# A helical minibinder against phosphoribosyl-ATP pyrophosphatase

The starting design is a 70-residue minibinder that lays two helices and their connecting loop against a helical surface of phosphoribosyl-ATP pyrophosphatase, a histidine biosynthesis enzyme, here from Hyphomicrobiales. All structures and binding effects described here are computed, and none has been measured.

Target sequence: MSAFTLQDLAAIISQRSGSSAEKSYTKSLLEGGKHRVAKKFGEEAFELALATVDGTNADVKAEAADVLYHMLVLLQARGIPVADVLNELETRTQQSGHQEKASRAPGG

Starting binder: SQEERDEDNIQTALLLVHFGRMVSKHKRRHPLLYRAFARALVAAARKLEASTDDPETKALLDEVFRILAQ

Predicted starting complex, target first:
């Protein structure tokens, strides 16, 4: 019983980026270069922001999934392992956890 | 090379134009969200403007500023 993780998704994206099938949407994004993957990510990030203020929970879930997918594609395009990003967040969380205990943070 | 840097800057400026047009469609319904994104886009455009002499890039950045006029 294992949950689907960001590392699972990153592995799928990496596998599709090596596909010779030419029909992979992931491959087509990566072939478009850094500006194309950045464009798709920015579009989905803005759509998620819109869904947050003006959409349904279903809209938010769908746009969040798109944001996660396109974020991992852009990491692949730049050769950045998702583990490096998670290590960065782990470091910040350890520091922020200390600060949050020392000060009141506003809720969300 | 300078030619490669100029082409990269042109593509970045085109991306900023695209995002400027995208967020501007929502200015009336979502003015606070628009303002937040527009502020970030203007900051990025000014940074690129300061880093280039390329006339084509500068013309695209002028378009960004026109789209996002306050």
């Amino acid at each position: 019983m294992s949950a689907f993780t960001l590392q699972d998704l990153a592995a799928i994206i990496s596998q599709r980026s090596g596909s010779s099938a030419e029909k992979s949407y992931t491959k087509s994004l990566l072939e478009g270069g850094k500006h194309r993957v950045a464009k798709k990510f920015g579009e989905e990030a803005f759509e998620l922001a819109l869904a947050t203020v003006d959409g349904t929970n279903a809209d938010v879930k769908a746009e969040a999934a798109d944001v996660l997918y396109h974020m991992l594609v852009l990491l692949q395009a730049r050769g950045i392992p998702v583990a490096d990003v998670l290590n960065e967040l782990e470091t910040r969380t350890q520091q922020s956890g200390h600060q949050e205990k020392a000060s009141r943070a506003p809720g969300g | 090379s300078q030619e490669e840097r100029d082409e990269d800057n042109i593509q970045t400026a085109l991306l900023l134009v695209h995002f400027g047009r995208m967020v501007s469609k929502h200015k009336r319904r979502h003015p606070l969200l628009y303002r937040a994104f527009a502020r970030a886009l203007v900051a990025a455009a000014r940074k690129l403007e300061a880093s280039t002499d390329d006339p084509e890039t500068k013309a695209l950045l002028d378009e960004v500023f026109r789209i996002l006029a306050q």

Along the binder's first helix, D8 forms a salt bridge with target K34, while Q11 and T12 meet target H35. Binder L15, H18, F19 and M22 cover the stretch of target K39, G42, E43 and F46. Further on, binder V23 and H26 join L33 and F37 of the second helix around a hydrophobic patch made of target F46, A49 and L50. At the turn, binder R29 and H30 reach target D54.

## The loop and the start of the second helix

What does H30→Y + L33→I do to the starting binder? Predicted binding is improved, and this mutant becomes the current lead. In the loop, tyrosine keeps histidine's contacts with target L50 and D54, including the hydrogen bond to D54, and adds target V53. Isoleucine also reaches V53 while holding target F46, A49 and L50, although binder F37 loses touch with A49. Wider coverage of the hydrophobic patch may explain the gain, but this pair cannot show which mutation is responsible.

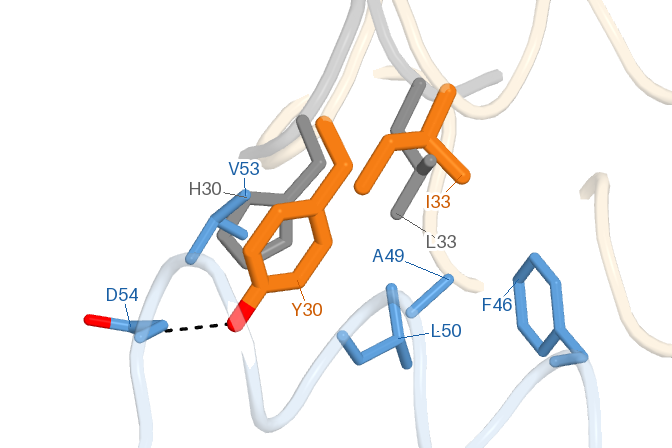
Binder H30→Y + L33→I, with old side chains in gray, new ones in orange, and target F46, A49, L50, V53 and D54 in blue. The close-ups each come from a single predicted structure, whose polar contacts are dashed; a bond that most other predictions lack is treated as absent in the text.

## Along the first helix

Can histidine stand in for threonine, as in T12→H? The mutant comes out behind in the prediction. Threonine hydrogen-bonds to target H35, in part through the backbone, whereas histidine only grazes it. The larger ring probably cannot adopt the same close geometry.

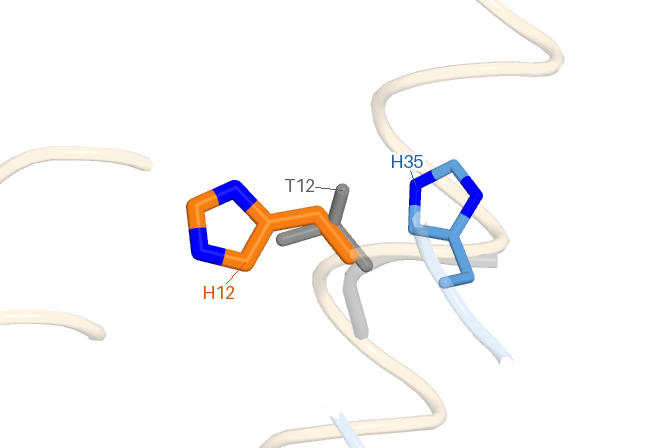
Binder T12→H beside target H35.

How does F19→M + R29→E fare? The pair is computed to be unfavorable. Methionine stays against target G42 but gives up phenylalanine's contact with target K39. Glutamate loses the salt bridge to target D54, as expected when a positive partner turns negative. Either loss, or both, could matter.

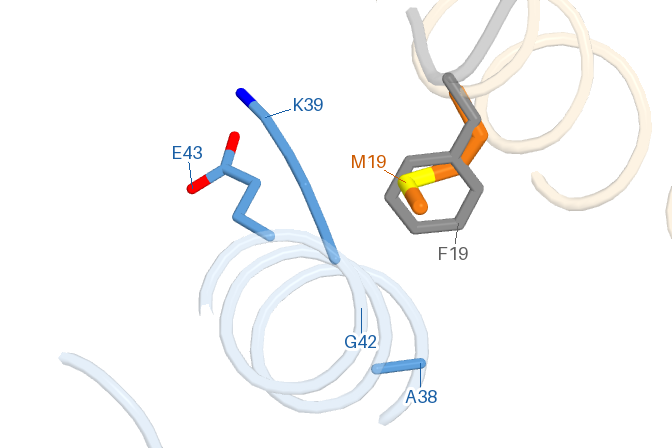
Binder F19→M with target A38, K39, G42 and E43.

What about Q11→K + V23→I? Predicted binding is essentially unchanged, so the current lead stays. Lysine lies against target H35 as glutamine does, and isoleucine takes over valine's contact with target F46.

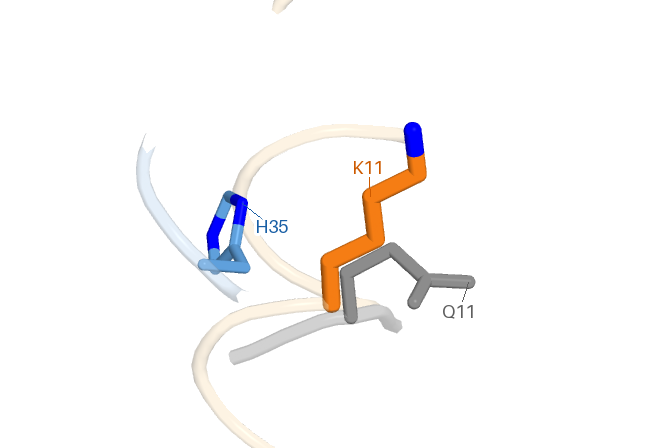
Binder Q11→K next to target H35.

## Around target G42 and F46

Does V23→I make a difference alone? It comes out about level in the prediction and is not kept. Both branched, nonpolar side chains rest on target F46, suggesting room for the extra carbon but little reward for it.

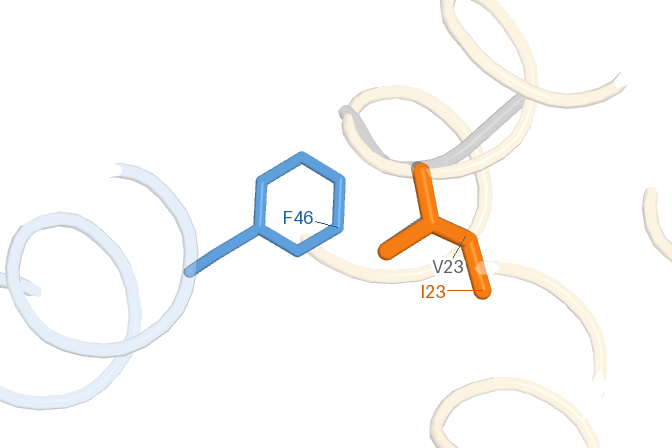
Binder V23→I beside target F46.

And a smaller side chain, V23→A? This mutation is predicted to destabilize the complex. Alanine scarcely reaches target F46, so the position seems to need roughly valine's bulk to meet the ring.

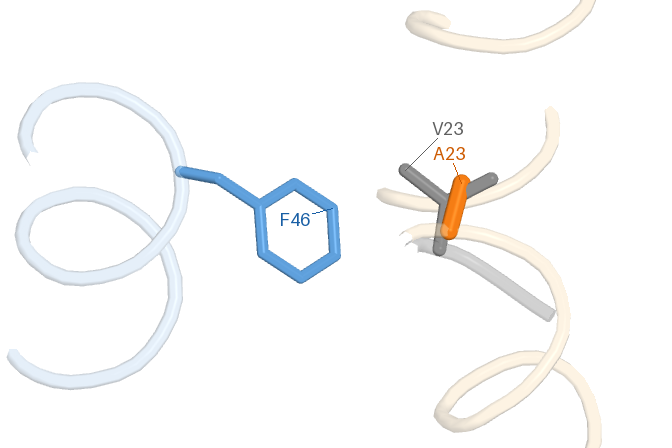
Binder V23→A beside target F46.

What happens with F19→L? Predicted binding is sharply reduced. Phenylalanine lies over target K39 and G42, but the mutant cannot be placed reliably on the target, so its contacts are unknown. Glycine has no side chain and leaves a shallow opening on a helix, which a flat ring may cover better than a branched leucine.

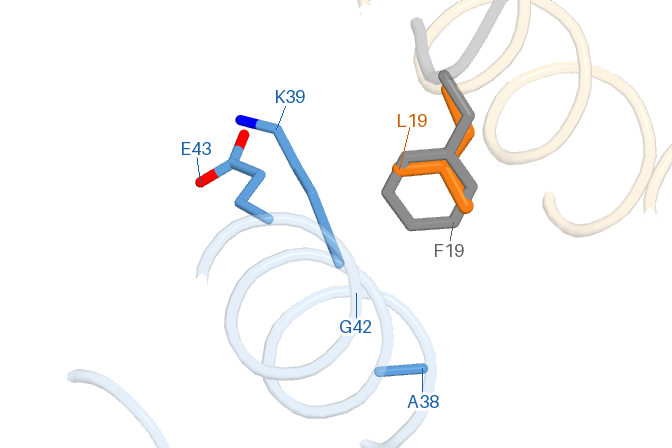
Binder F19→L with target A38, K39, G42 and E43.

How does the same swap play out on the second helix, at F37→L? It is computed to be unfavorable. Leucine still touches target F46, but binder I33 loses target L50 and V53. The ring may therefore help hold its neighbor in position.

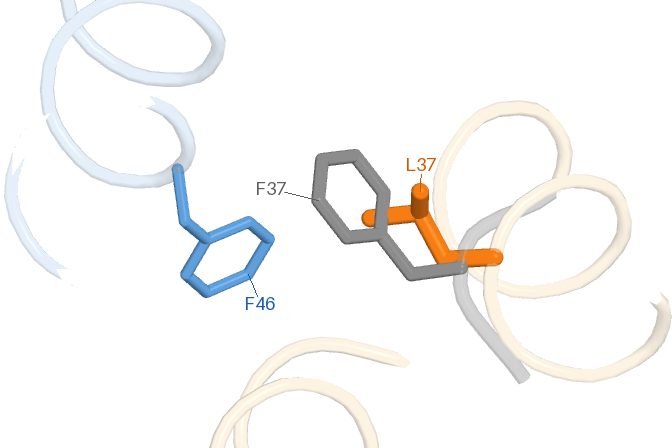
Binder F37→L near target F46.

Does Q11→K + H18→Y shift the balance? The pair is computed to be about neutral and is not carried forward. Position 11 again stays on target H35. Tyrosine preserves histidine's contact with target K39 and hydrogen bond to target E43, and also leans against E43. Either polar ring appears able to do this job.

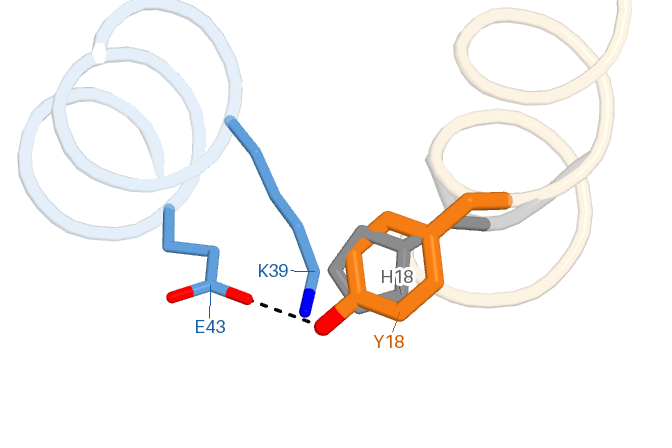
Binder H18→Y with target K39 and E43.

## Near target L50

What follows from V23→W + Y30→K? The mutant falls far behind in the prediction, with no dependable bound structure to inspect. Tryptophan may be too large for valine's place beside target F46. Lysine could in principle pair with target D54, but it removes the ring that covers target L50 and V53. The two effects cannot be separated here.

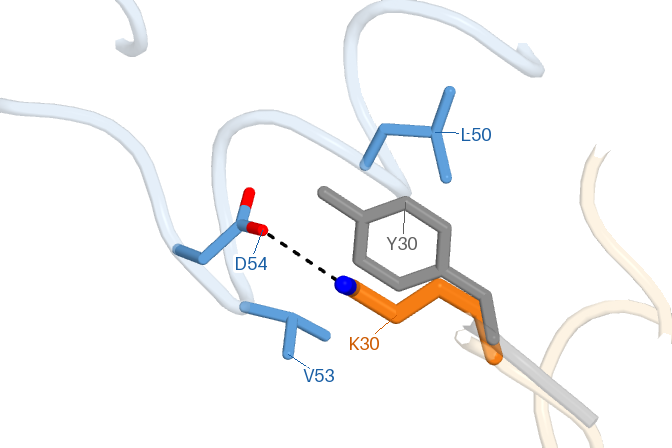
Binder Y30→K with target L50, V53 and D54.

How about H26→E, late in the first helix? It is predicted to stabilize the complex and joins the current lead. Glutamate touches target F46 and L50 just as histidine does, and binder F37 regains target A49. A subtle resettling of the helices is plausible, but the contacts do not explain why an acidic side chain suits this largely nonpolar spot.

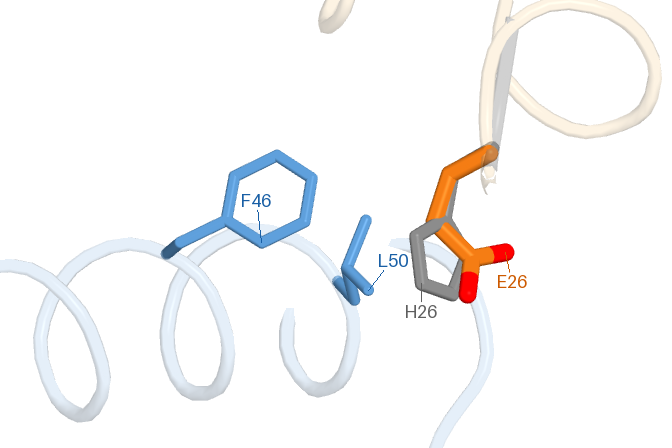
Binder H26→E with target F46 and L50.

## Beside target H35

With E26 in the binder, what does Q11→K do alone? It comes out ahead in the prediction and is kept in the current lead. Both side chains lie against target H35, so the contacts offer no explanation. The earlier pairs containing this mutation are computed to be neutral, which suggests that its effect depends on the rest of the binder's sequence.

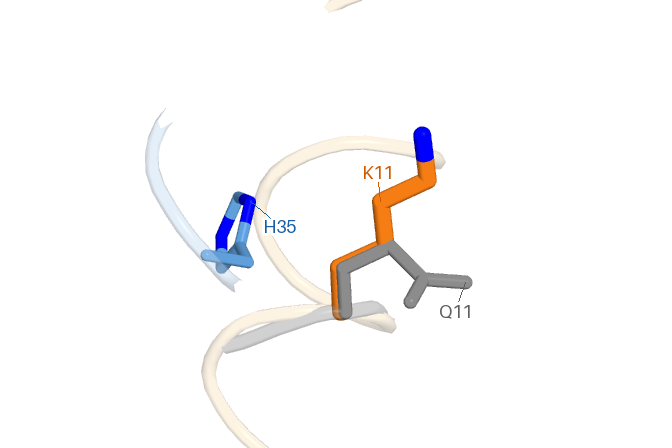
Binder Q11→K beside target H35.

## The hydrophobic patch and the rim of the interface

Does V23→I behave differently in this background? Predicted binding is again about unchanged, and valine stays. Either residue meets target F46, with no new partner for the larger one.

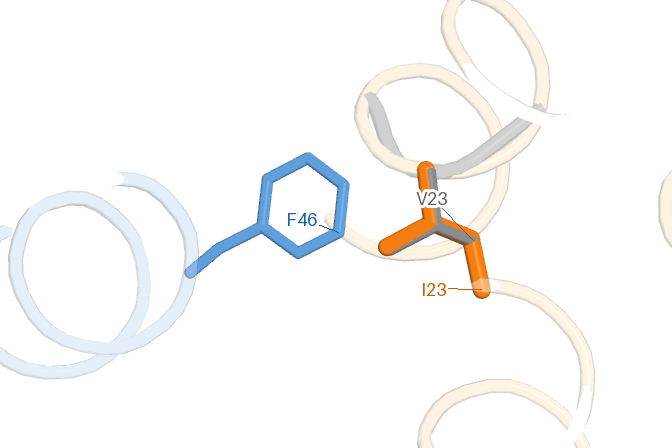
Binder V23→I next to target F46.

What if I33→L restores the original residue? The reversal is computed to be strongly unfavorable. Leucine retains target A49 and L50 but loses target F46 and V53. The two residues are isomers, so shape is the likely cause, with isoleucine branching closer to the backbone. This isolates a role for I33 in the current lead, though leucine does reach F46 in the starting design.

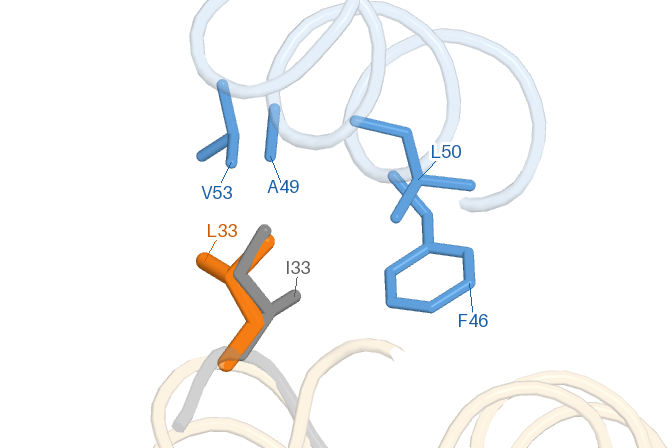
Binder I33→L with target F46, A49, L50 and V53.

What is the effect of L14→E, on the first helix? Predicted binding is reduced. Neither residue makes lasting contact with the target, so the contacts leave this unexplained. Leucine may support the binder's own fold, or the added charge may be unwelcome.

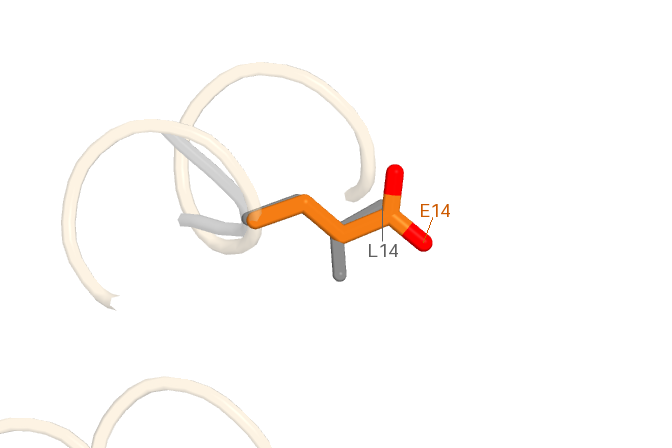
Binder L14→E, with no target residue close enough to be drawn.

Can threonine serve on the second helix, as in I33→T? The mutation is predicted to destabilize the complex greatly. Threonine keeps target F46 and L50 but lets go of target A49 and V53. It branches like isoleucine yet is shorter and polar, so branching alone seems insufficient without nonpolar reach.

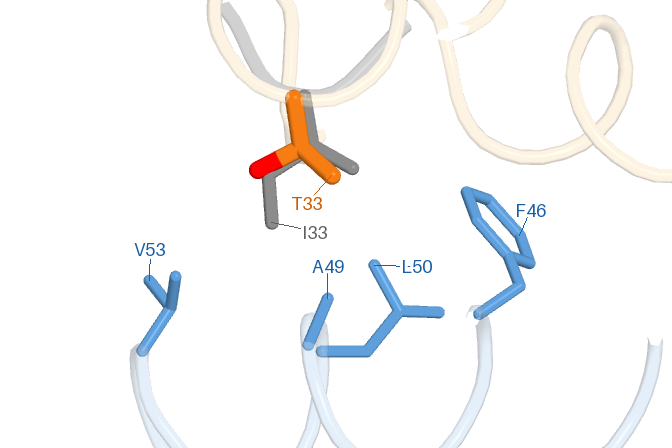
Binder I33→T with target F46, A49, L50 and V53.

## The whole interface

The best design carries Q11→K + H26→E + H30→Y + L33→I. It comes out far ahead of the start in the prediction, and its interface is modelled with confidence.

Final binder: SQEERDEDNIKTALLLVHFGRMVSKEKRRYPLIYRAFARALVAAARKLEASTDDPETKALLDEVFRILAQ

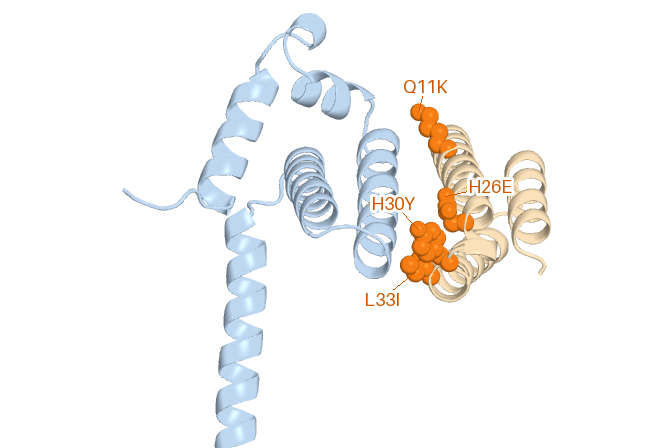
The final complex, with the target in pale blue, the binder in pale orange and the side chains that differ from the start as orange spheres.

The predictions favor a binder that covers target F46, A49, L50 and V53 with closely fitting side chains: isoleucine at binder position 33, phenylalanine at 37, and valine or isoleucine at 23. Tyrosine at 30 spans the patch's edge and target D54, although its contribution is never isolated. Over target K39 and G42, they favor phenylalanine at binder position 19.

Around this core, the favored binder keeps T12 hydrogen-bonded to target H35, a polar ring at 18 for target E43, and R29 paired with target D54. Binder K11, E26 and L14 are also preferred, for less clear reasons. The predictions argue most strongly against leucine at 19, leucine or threonine at 33, and V23→W + Y30→K. They also disfavor alanine at 23, leucine at 37, histidine at 12, glutamate at 14, and F19→M + R29→E.